The starting design is an antibody Fv with no reliably predicted placement on its target, a bacterial helix-turn-helix protein. All structures and outcomes here reflect a computed view of the interface, not laboratory measurement.

Target sequence: MRENLRKARKAVGLTQQAMADKLGISLRYYQQIEAGDRTGDFTLWDTLEDITGIHQRILRDQENNRL

Starting design: VH: QVQLVESGPGLVQPSQSLSITCTVSGFSLTNYEDHWVRQSPGKGLEWLGVIEDNGVTWYNAAFISRLSITKDNSKSQVFFKMNSLQPNDTAVYYCDRRDTRSYAEQYWGQGTLVTVSA VL: DVLMTQSPLSLPVSLGDQASISCRSSQTLVDDDGNNYLEWYLQKPGQSPKLLIYKASNRAYGVPDRFSGSGSGTDFTLKISRVEAEDLGVYYCFQAFGSSITFGGGTKLEIK

Folding the sequences together gives this model.
């Protein structure tokens, strides 16, 4: 899970759908990025940094979510 | 009016590959995804995979080792390929286009029956 | 994988009856914005599946108001207030939350 990304998105008042729209990607692809199931490309992370104002290294950081 | 038509071989021999083409007409939206779903007589509906308008793919884990979805935007076609077919792969195969901005807007082909001989 | 369990497997009804179909997921389908990524489909004999309900409770375009969806998280219900002959067929629930996509096993709505 990318908890820092989730928090940063919520801090700017965006739903997952609204963020996906701004990124020009599907909701499912964005959800996979936020869940940590996909890596994405540099353009995606540059855009996320621009939207949130948070360094992409912080946004990409993943929590271990073990069941 | 959006229309999807699946075109496939009908009959396939065991261990052979399956290729199906989904031809899409009447569509002009920029945010969509194309799903592949099959239905066998005893199992109901199974989701197989998806390709997004930008070419990103994602597959059901049970099929990922033998499934490939590609497309040619210039022809408005989506290509489904599955390797190493066995008799339990006999099913009706559907393509299904979804607008990713409107959850209520979906377009299904009529499906194509693929029979894998015993 | 997210397992989708429907009950009952077969639901015999008389025309005009209320029908209720249950779907349970092995994992939550609600996101942190409160959206439940659960859909209901009807497949009539010889036809492709037709979307009835999206996001657990919203009727798709052209779907009669006798269809309603409810539930959240892991437990979902489709109700038909007055069954008509055109409602007969197999109903499927479907989830598309995260990276896993699965259908339920189906519920056949049929005349007693």
């Amino acid at each position: 899970m990318r908890e820092n990304l989730r928090k940063a998105r919520k801090a700017v008042g965006l739903t997952q759908q609204a963020m996906a729209d701004k990124l020009g990607i599907s909701l499912r692809y964005y959800q996979q990025i936020e869940a940590g199931d996909r890596t994405g490309d540099f353009t995606l992370w540059d855009t996320l940094e621009d939207i949130t104002g948070i360094h992409q290294r912080i946004l990409r950081d993943q929590e271990n979510n073990r069941l | 009016q959006v229309q999807l038509v699946e075109s496939g071989p009908g009959l396939v021999q065991p261990s052979q590959s399956l290729s199906i083409t989904c031809t899409v007409s009447g569509f002009s939206l920029t945010n969509y995804e194309d799903h592949w779903v099959r239905q066998s007589p005893g199992k109901g509906l199974e989701w197989l995979g998806v390709i997004e308008d930008n070419g990103v793919t994602w597959y059901n884990a049970a099929f990922i080792s033998r499934l490939s979805i590609t497309k040619d935007n210039s022809k408005s076609q989506v290509f489904f390929k599955m390797n190493s077919l066995q008799p339990n792969d006999t099913a009706v195969y559907y393509c299904d286009r979804r607008d990713t901005r409107s959850y209520a807007e979906q377009y299904w082909g009529q499906g194509t029956l693929v029979t894998v001989s015993a | 994988d997210v397992l989708m369990t429907q009950s009952p497997l077969s639901l015999p009804v008389s025309l005009g009856d209320q029908a209720s179909i249950s779907c349970r997921s092995s994992q939550t389908l609600v996101d942190d914005d409160g959206n439940n990524y659960l859909e209901w489909y009807l497949q009539k004999p010889g036809q492709s599946p037709k979307l009835l309900i999206y996001k657990a409770s919203n009727r798709a375009y052209g779907v009669p108001d006798r269809f309603s969806g409810s539930g959240s998280g892991t437990d979902f219900t489709l109700k038909i207030s007055r069954v008509e002959a055109e409602d007969l067929g197999v109903y499927y629930c479907f989830q598309a939350f995260g990276s896993s996509i699965t259908f339920g096993g189906g519920t056949k709505l049929e005349i007693k």

Binder residues are marked HC (heavy chain) or LC (light chain) and numbered sequentially along each chain; unmarked residues belong to the target. Each variant is compared with the parent sequence, the best design up to that point.

Predicted engagement of the target by the LC S99E variant wanes. The mutation adds a negative charge to CDR-L3, but neither design docks convincingly, so no contact explains the decline.

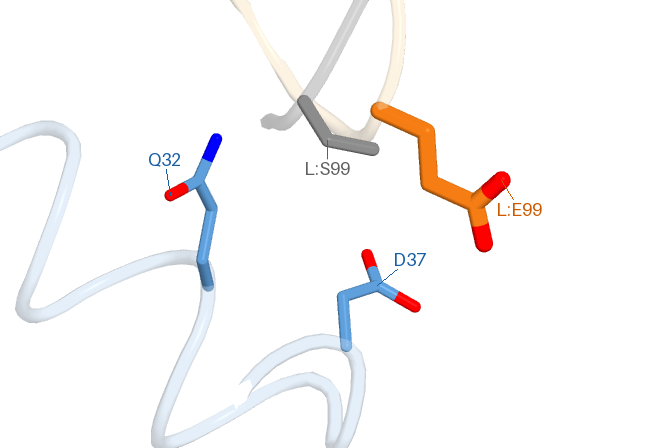
LC S99E is shown with Gln32 and Asp37, with the old side chain gray, the new one orange and target residues blue. Each close-up shows one of several predicted models, with close polar atoms joined by dashes; the text counts only contacts that most of the models share.

With HC N31T and LC D32Q in place, the binder is predicted to underperform the parent sequence. CDR-H1 trades an amide for a hydroxyl and CDR-L1 loses a charge. The placement remains uncertain, and the two effects cannot be separated.

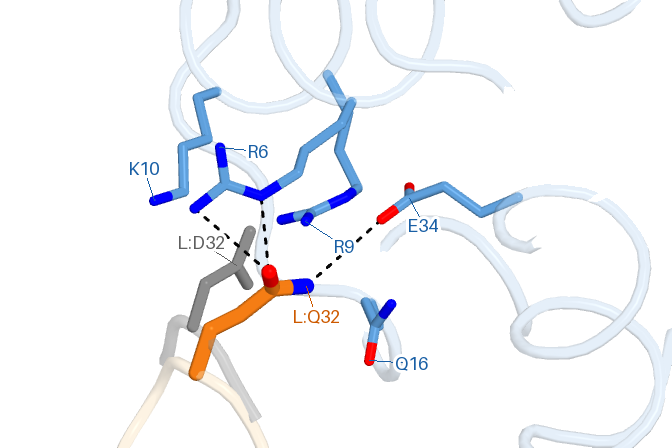
LC D32Q is shown with Arg6, Arg9, Lys10, Gln16 and Glu34.

Introducing LC D32E leaves predicted binding about the same. Glutamate keeps the CDR-L1 charge on a longer side chain, again without a settled position on the target.

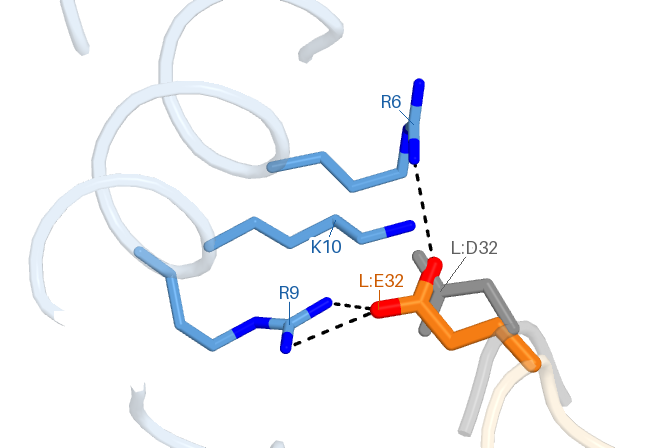
LC D32E is shown with Arg6, Arg9 and Lys10.

Modelled engagement by the HC W58Y, LC I101L variant intensifies, and a credible binding mode emerges. HC Tyr58 in CDR-H2 lies against the helical residues Arg28 and Gln32 and hydrogen-bonds to the latter, while LC Leu101 in CDR-L3 grazes Arg28. Tyrosine's ring and hydroxyl plausibly suit these long polar side chains, although neither mutation is tested alone. The pair becomes part of the parent sequence.

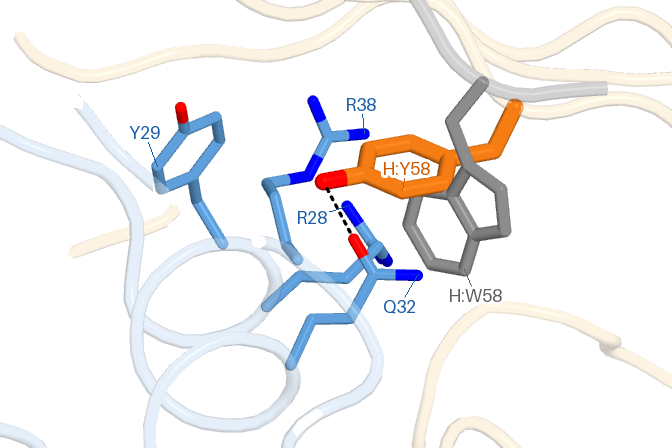
HC W58Y is shown with Arg28, Tyr29, Gln32 and Arg38.

Carrying LC D31I and LC D33N, the binder is predicted to fall far short of the parent sequence, and its placement becomes unreliable. In CDR-L1, LC Asp31 had only brushed Gln16 and Gln31, whereas LC Asp33 had formed a salt bridge with Arg9, rested on Thr15 and hydrogen-bonded to the Gln16 backbone. Losing two carboxylates near a basic part of the target may be responsible, but the share of each is unknown.

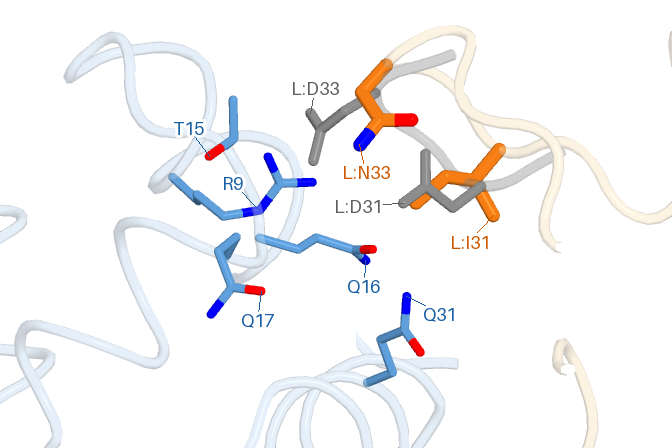
LC D33N and LC D31I are laid onto the parent's pose, with Arg9, Thr15, Gln16, Gln17 and Gln31.

Introducing HC T100D has little effect on expected binding. Neither threonine nor aspartate holds a consistent target contact from this CDR-H3 position. Neighboring HC Arg101 gains a salt bridge with Asp21, but the parent sequence stays as it is.

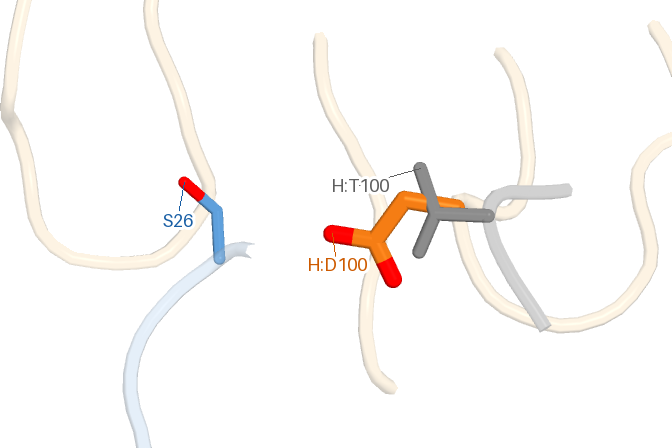
HC T100D is shown with Ser26.

Predicted engagement by the HC Y58K variant drops sharply. The tyrosine contacts with Arg28 and Gln32 give way to an uncertain placement. Lysine lacks a flat packing surface and would bring positive charge close to Arg28, either of which could unsettle the site.

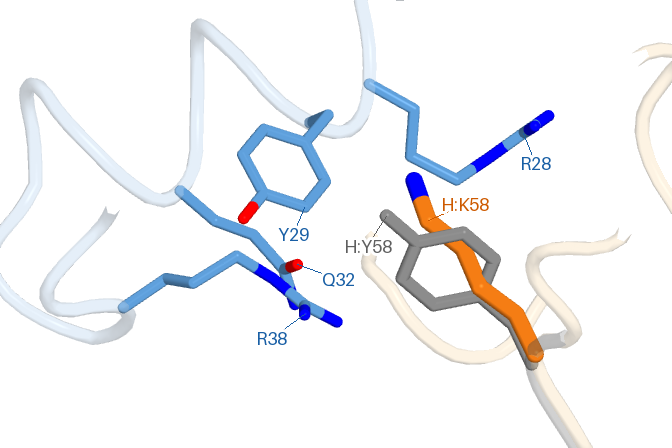
HC Y58K is laid onto the parent's pose, with Arg28, Tyr29, Gln32 and Arg38.

With HC Y58F, the binder appears in the model to underperform the parent sequence. Phenylalanine still lies against Arg28 and Gln32 and also reaches Tyr29, but it cannot hydrogen-bond to Gln32. LC Ser99 now touches and bonds to that residue, apparently without compensating. The comparison suggests that the ring supports docking and the hydroxyl adds a further benefit in this parent.

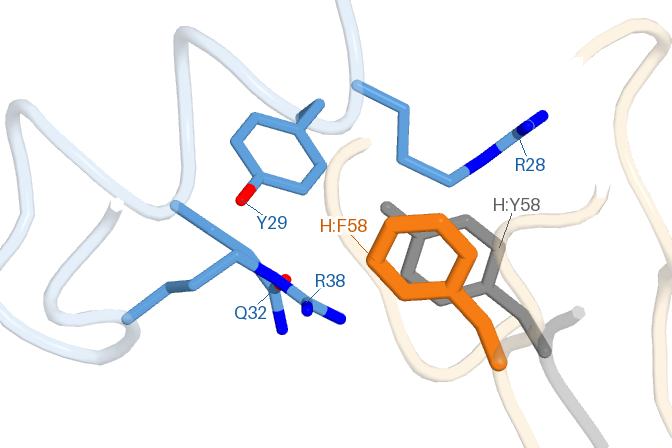
HC Y58F is shown with Arg28, Tyr29, Gln32 and Arg38.

Introducing LC Y37L raises predicted binding, and the mutation is retained. The CDR-L1 tyrosine had rested on Leu27, while the smaller leucine only skims Gln31. The HC Thr57 backbone gains a hydrogen bond to Arg38, and LC Asp33 settles against Gln16. Hydrogen bonds from HC Tyr58 to Gln32 and from the LC Gly98 backbone to Arg28 disappear. The benefit may therefore come from a reseating of the loops more than from leucine's own contact.

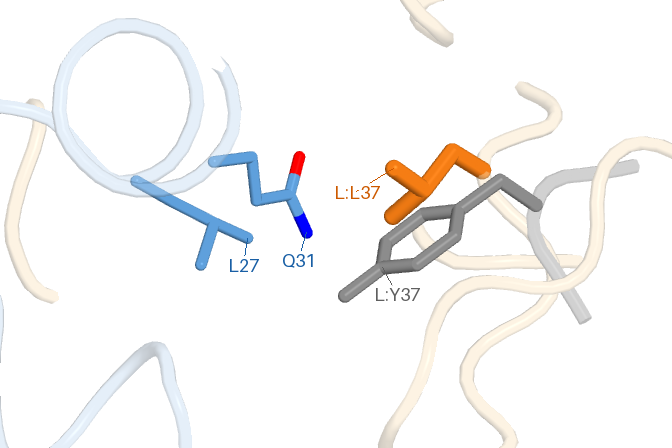
LC Y37L is shown with Leu27 and Gln31.

Computed engagement by the HC R101K variant persists essentially unchanged. The CDR-H3 arginine had only glancing contact with Gln17 and Asp21, so probably little is lost when lysine keeps the charge but finds no regular partner. LC Asp33 gains a hydrogen bond to the Gln17 backbone. The mutation is not carried forward.

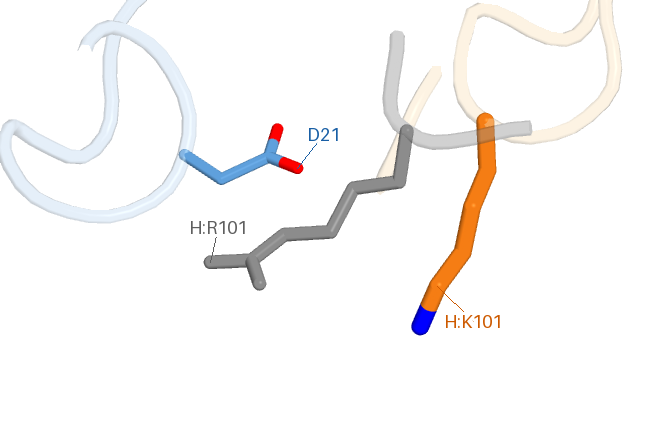
HC R101K is shown with Asp21.

With LC D33L in place, the binder is expected to perform far worse than the parent sequence and no longer docks reliably. Leucine can reproduce neither the aspartate's salt bridge with Arg9 nor a side-chain hydrogen bond to the Gln16 backbone. This single mutation suggests that the site beside Thr15 and Gln16 needs polar bonding as well as a close fit.

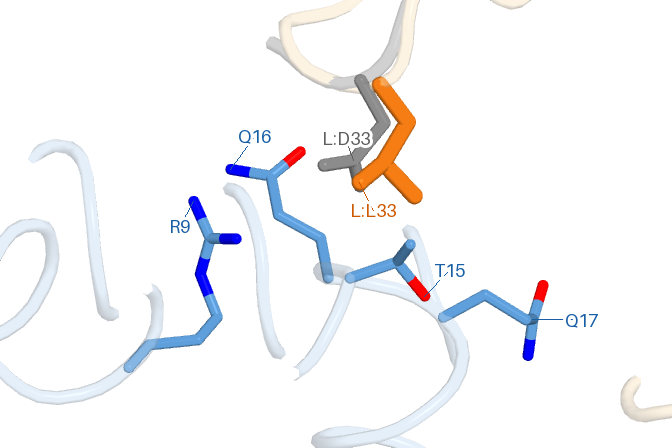
LC D33L is laid onto the parent's pose, with Arg9, Thr15, Gln16 and Gln17.

Introducing HC T100D, now alongside LC Leu37, raises predicted binding. Threonine had only brushed Gln17 and Ser26, whereas aspartate sits against Ser26. LC Asp33 gains a hydrogen bond to the Gln17 backbone and gives up its Arg9 salt bridge, so that ion pair seems dispensable. Because the same mutation made little difference before LC Y37L, its value appears to depend on how the loops are seated. It joins the parent sequence.

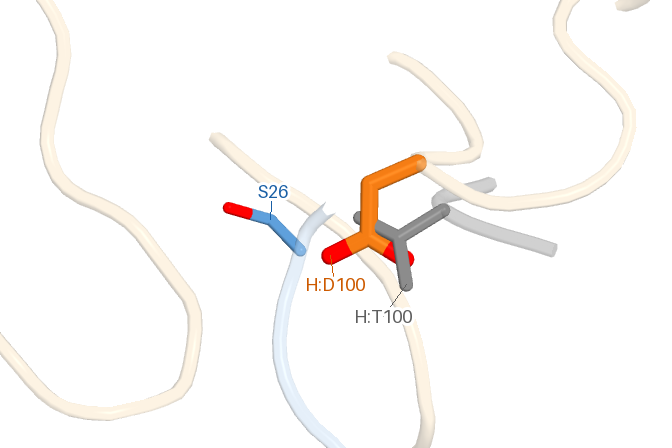
HC T100D is shown with Ser26.

Modelled engagement by the HC V56L, HC Y103L variant wanes steeply. In CDR-H2, HC Leu56 lies against Tyr29 as valine did. In CDR-H3, HC Leu103 loses the tyrosine's hydrogen bond to Gln17 and finds no lasting replacement, while HC Asp100 comes away from Ser26. The visible losses are in CDR-H3, although a cost from the larger residue at HC position 56 cannot be excluded.

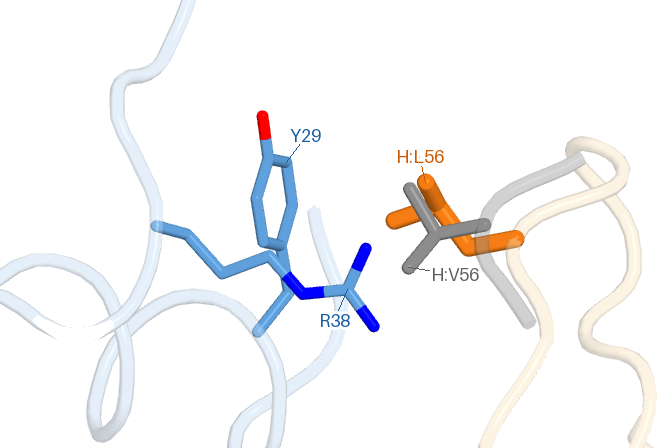
HC V56L is shown with Tyr29 and Arg38.

With LC G98F, the binder is predicted to trail the parent sequence by a wide margin. The CDR-L3 glycine lightly touches Arg28 and Gln32, and phenylalanine keeps only the faint Arg28 contact. So small a change hardly explains the result; the loop may need glycine's small size or backbone freedom.

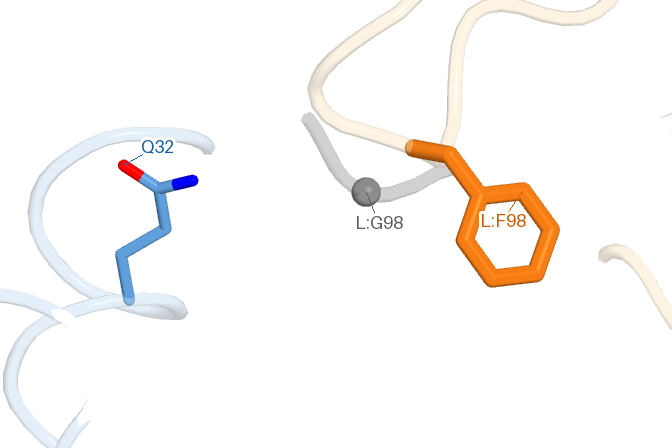
LC G98F is shown with Gln32.

Introducing LC F97Y and LC S99F greatly lowers expected binding. LC Tyr97 loses the phenylalanine's slight contact with Gln31. LC Phe99 presses against Gln32 and Asp37, where serine had only grazed Gln32, and HC Tyr58 regains its hydrogen bond to Gln32. These added contacts do not account for the decline, which might reflect crowding in CDR-L3 or a greasy ring beside an acid.

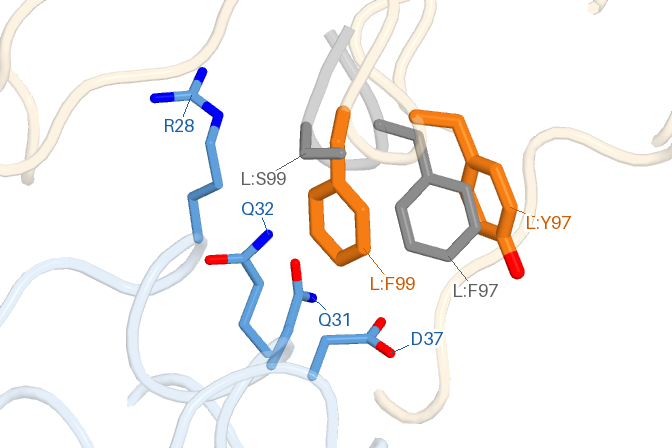
LC S99F and LC F97Y are shown with Arg28, Gln31, Gln32 and Asp37.

Predicted engagement by the HC Y103M variant weakens. Methionine exchanges the tyrosine's hydrogen bond to Gln17 for a marginal contact with Leu27, which probably offers too little nonpolar surface to repay the loss.

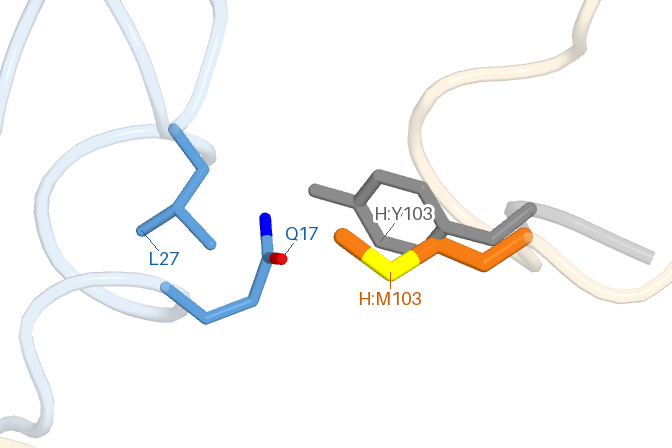
HC Y103M is shown with Gln17 and Leu27.

With HC N31R, HC E52D and HC Y103M together, the binder is predicted to outbind the parent sequence, and all three are kept. In CDR-H1, HC Arg31 reaches Gly24 and hydrogen-bonds to its backbone, where asparagine had no stable contact. In CDR-H2, HC Asp52 keeps the glutamate's hydrogen bond to Ser26 and nestles against that residue, but gives up a salt bridge with Arg28. HC Met103 again just touches Leu27 in place of bonding to Gln17.

Further hydrogen bonds link HC Asn54 to the Gly24 backbone, HC Asp100 to the Leu27 backbone and the LC Ala96 backbone to Arg28. The shorter acid may let the target loop approach more closely. Since HC Y103M alone is unfavorable, the gain presumably involves one or both of the other mutations.

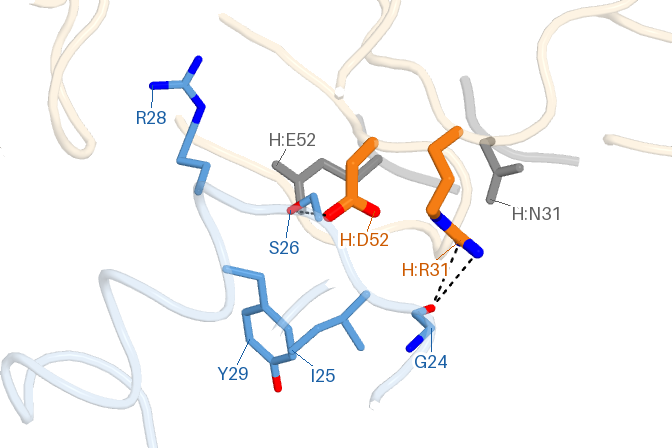
HC E52D and HC N31R are shown with Gly24, Ile25, Ser26, Arg28 and Tyr29.

This variant is the best overall, with a confidently modelled interface and far better predicted binding than the starting design. It carries HC N31R, E52D, W58Y, T100D and Y103M, together with LC Y37L and I101L.

Final design: VH: QVQLVESGPGLVQPSQSLSITCTVSGFSLTRYEDHWVRQSPGKGLEWLGVIDDNGVTYYNAAFISRLSITKDNSKSQVFFKMNSLQPNDTAVYYCDRRDDRSMAEQYWGQGTLVTVSA VL: DVLMTQSPLSLPVSLGDQASISCRSSQTLVDDDGNNLLEWYLQKPGQSPKLLIYKASNRAYGVPDRFSGSGSGTDFTLKISRVEAEDLGVYYCFQAFGSSLTFGGGTKLEIK

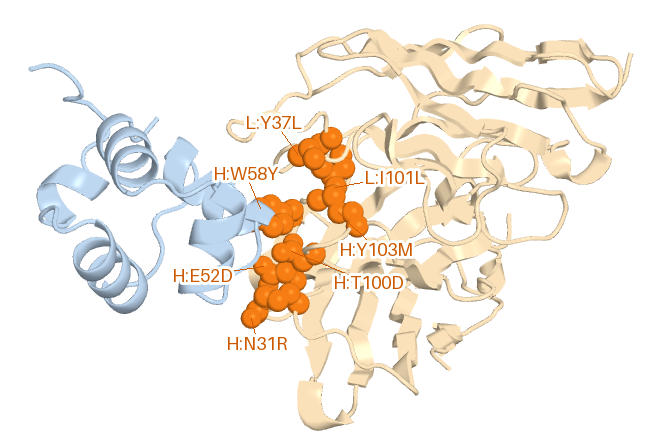
The whole final complex is shown with the target pale blue, the binder pale orange and side chains that differ from the start as orange spheres.

The predictions favor a binder that surrounds Arg28, with an acid at HC 33, tyrosine at HC 58, leucine at LC 101 and backbone hydrogen bonds from LC Ala96 and LC Gly98. Beside this site, HC Val56 covers Tyr29 and the HC Thr57 backbone holds Arg38. The stretch from Gly24 to Leu27 suits hydrogen-bonding partners: donors at HC Arg31 and HC Asn54, and short acids at HC Asp52 and HC Asp100. HC Arg101 pairs with Asp21, although lysine served about as well in an earlier parent.

In CDR-L1, the models favor leucine over tyrosine at LC 37 and a run of aspartates. LC Asp31 bonds to Gln31, LC Asp32 pairs with Arg6, Arg9 and Lys10 despite the nearby like charge of Glu34, and LC Asp33 bonds to the Gln16 and Gln17 backbone. The predictions argue against stripping these acids, removing the ring or hydroxyl at HC 58, adding bulk across LC 97 to 99, or giving up the HC Tyr103 hydrogen bond without compensating contacts elsewhere.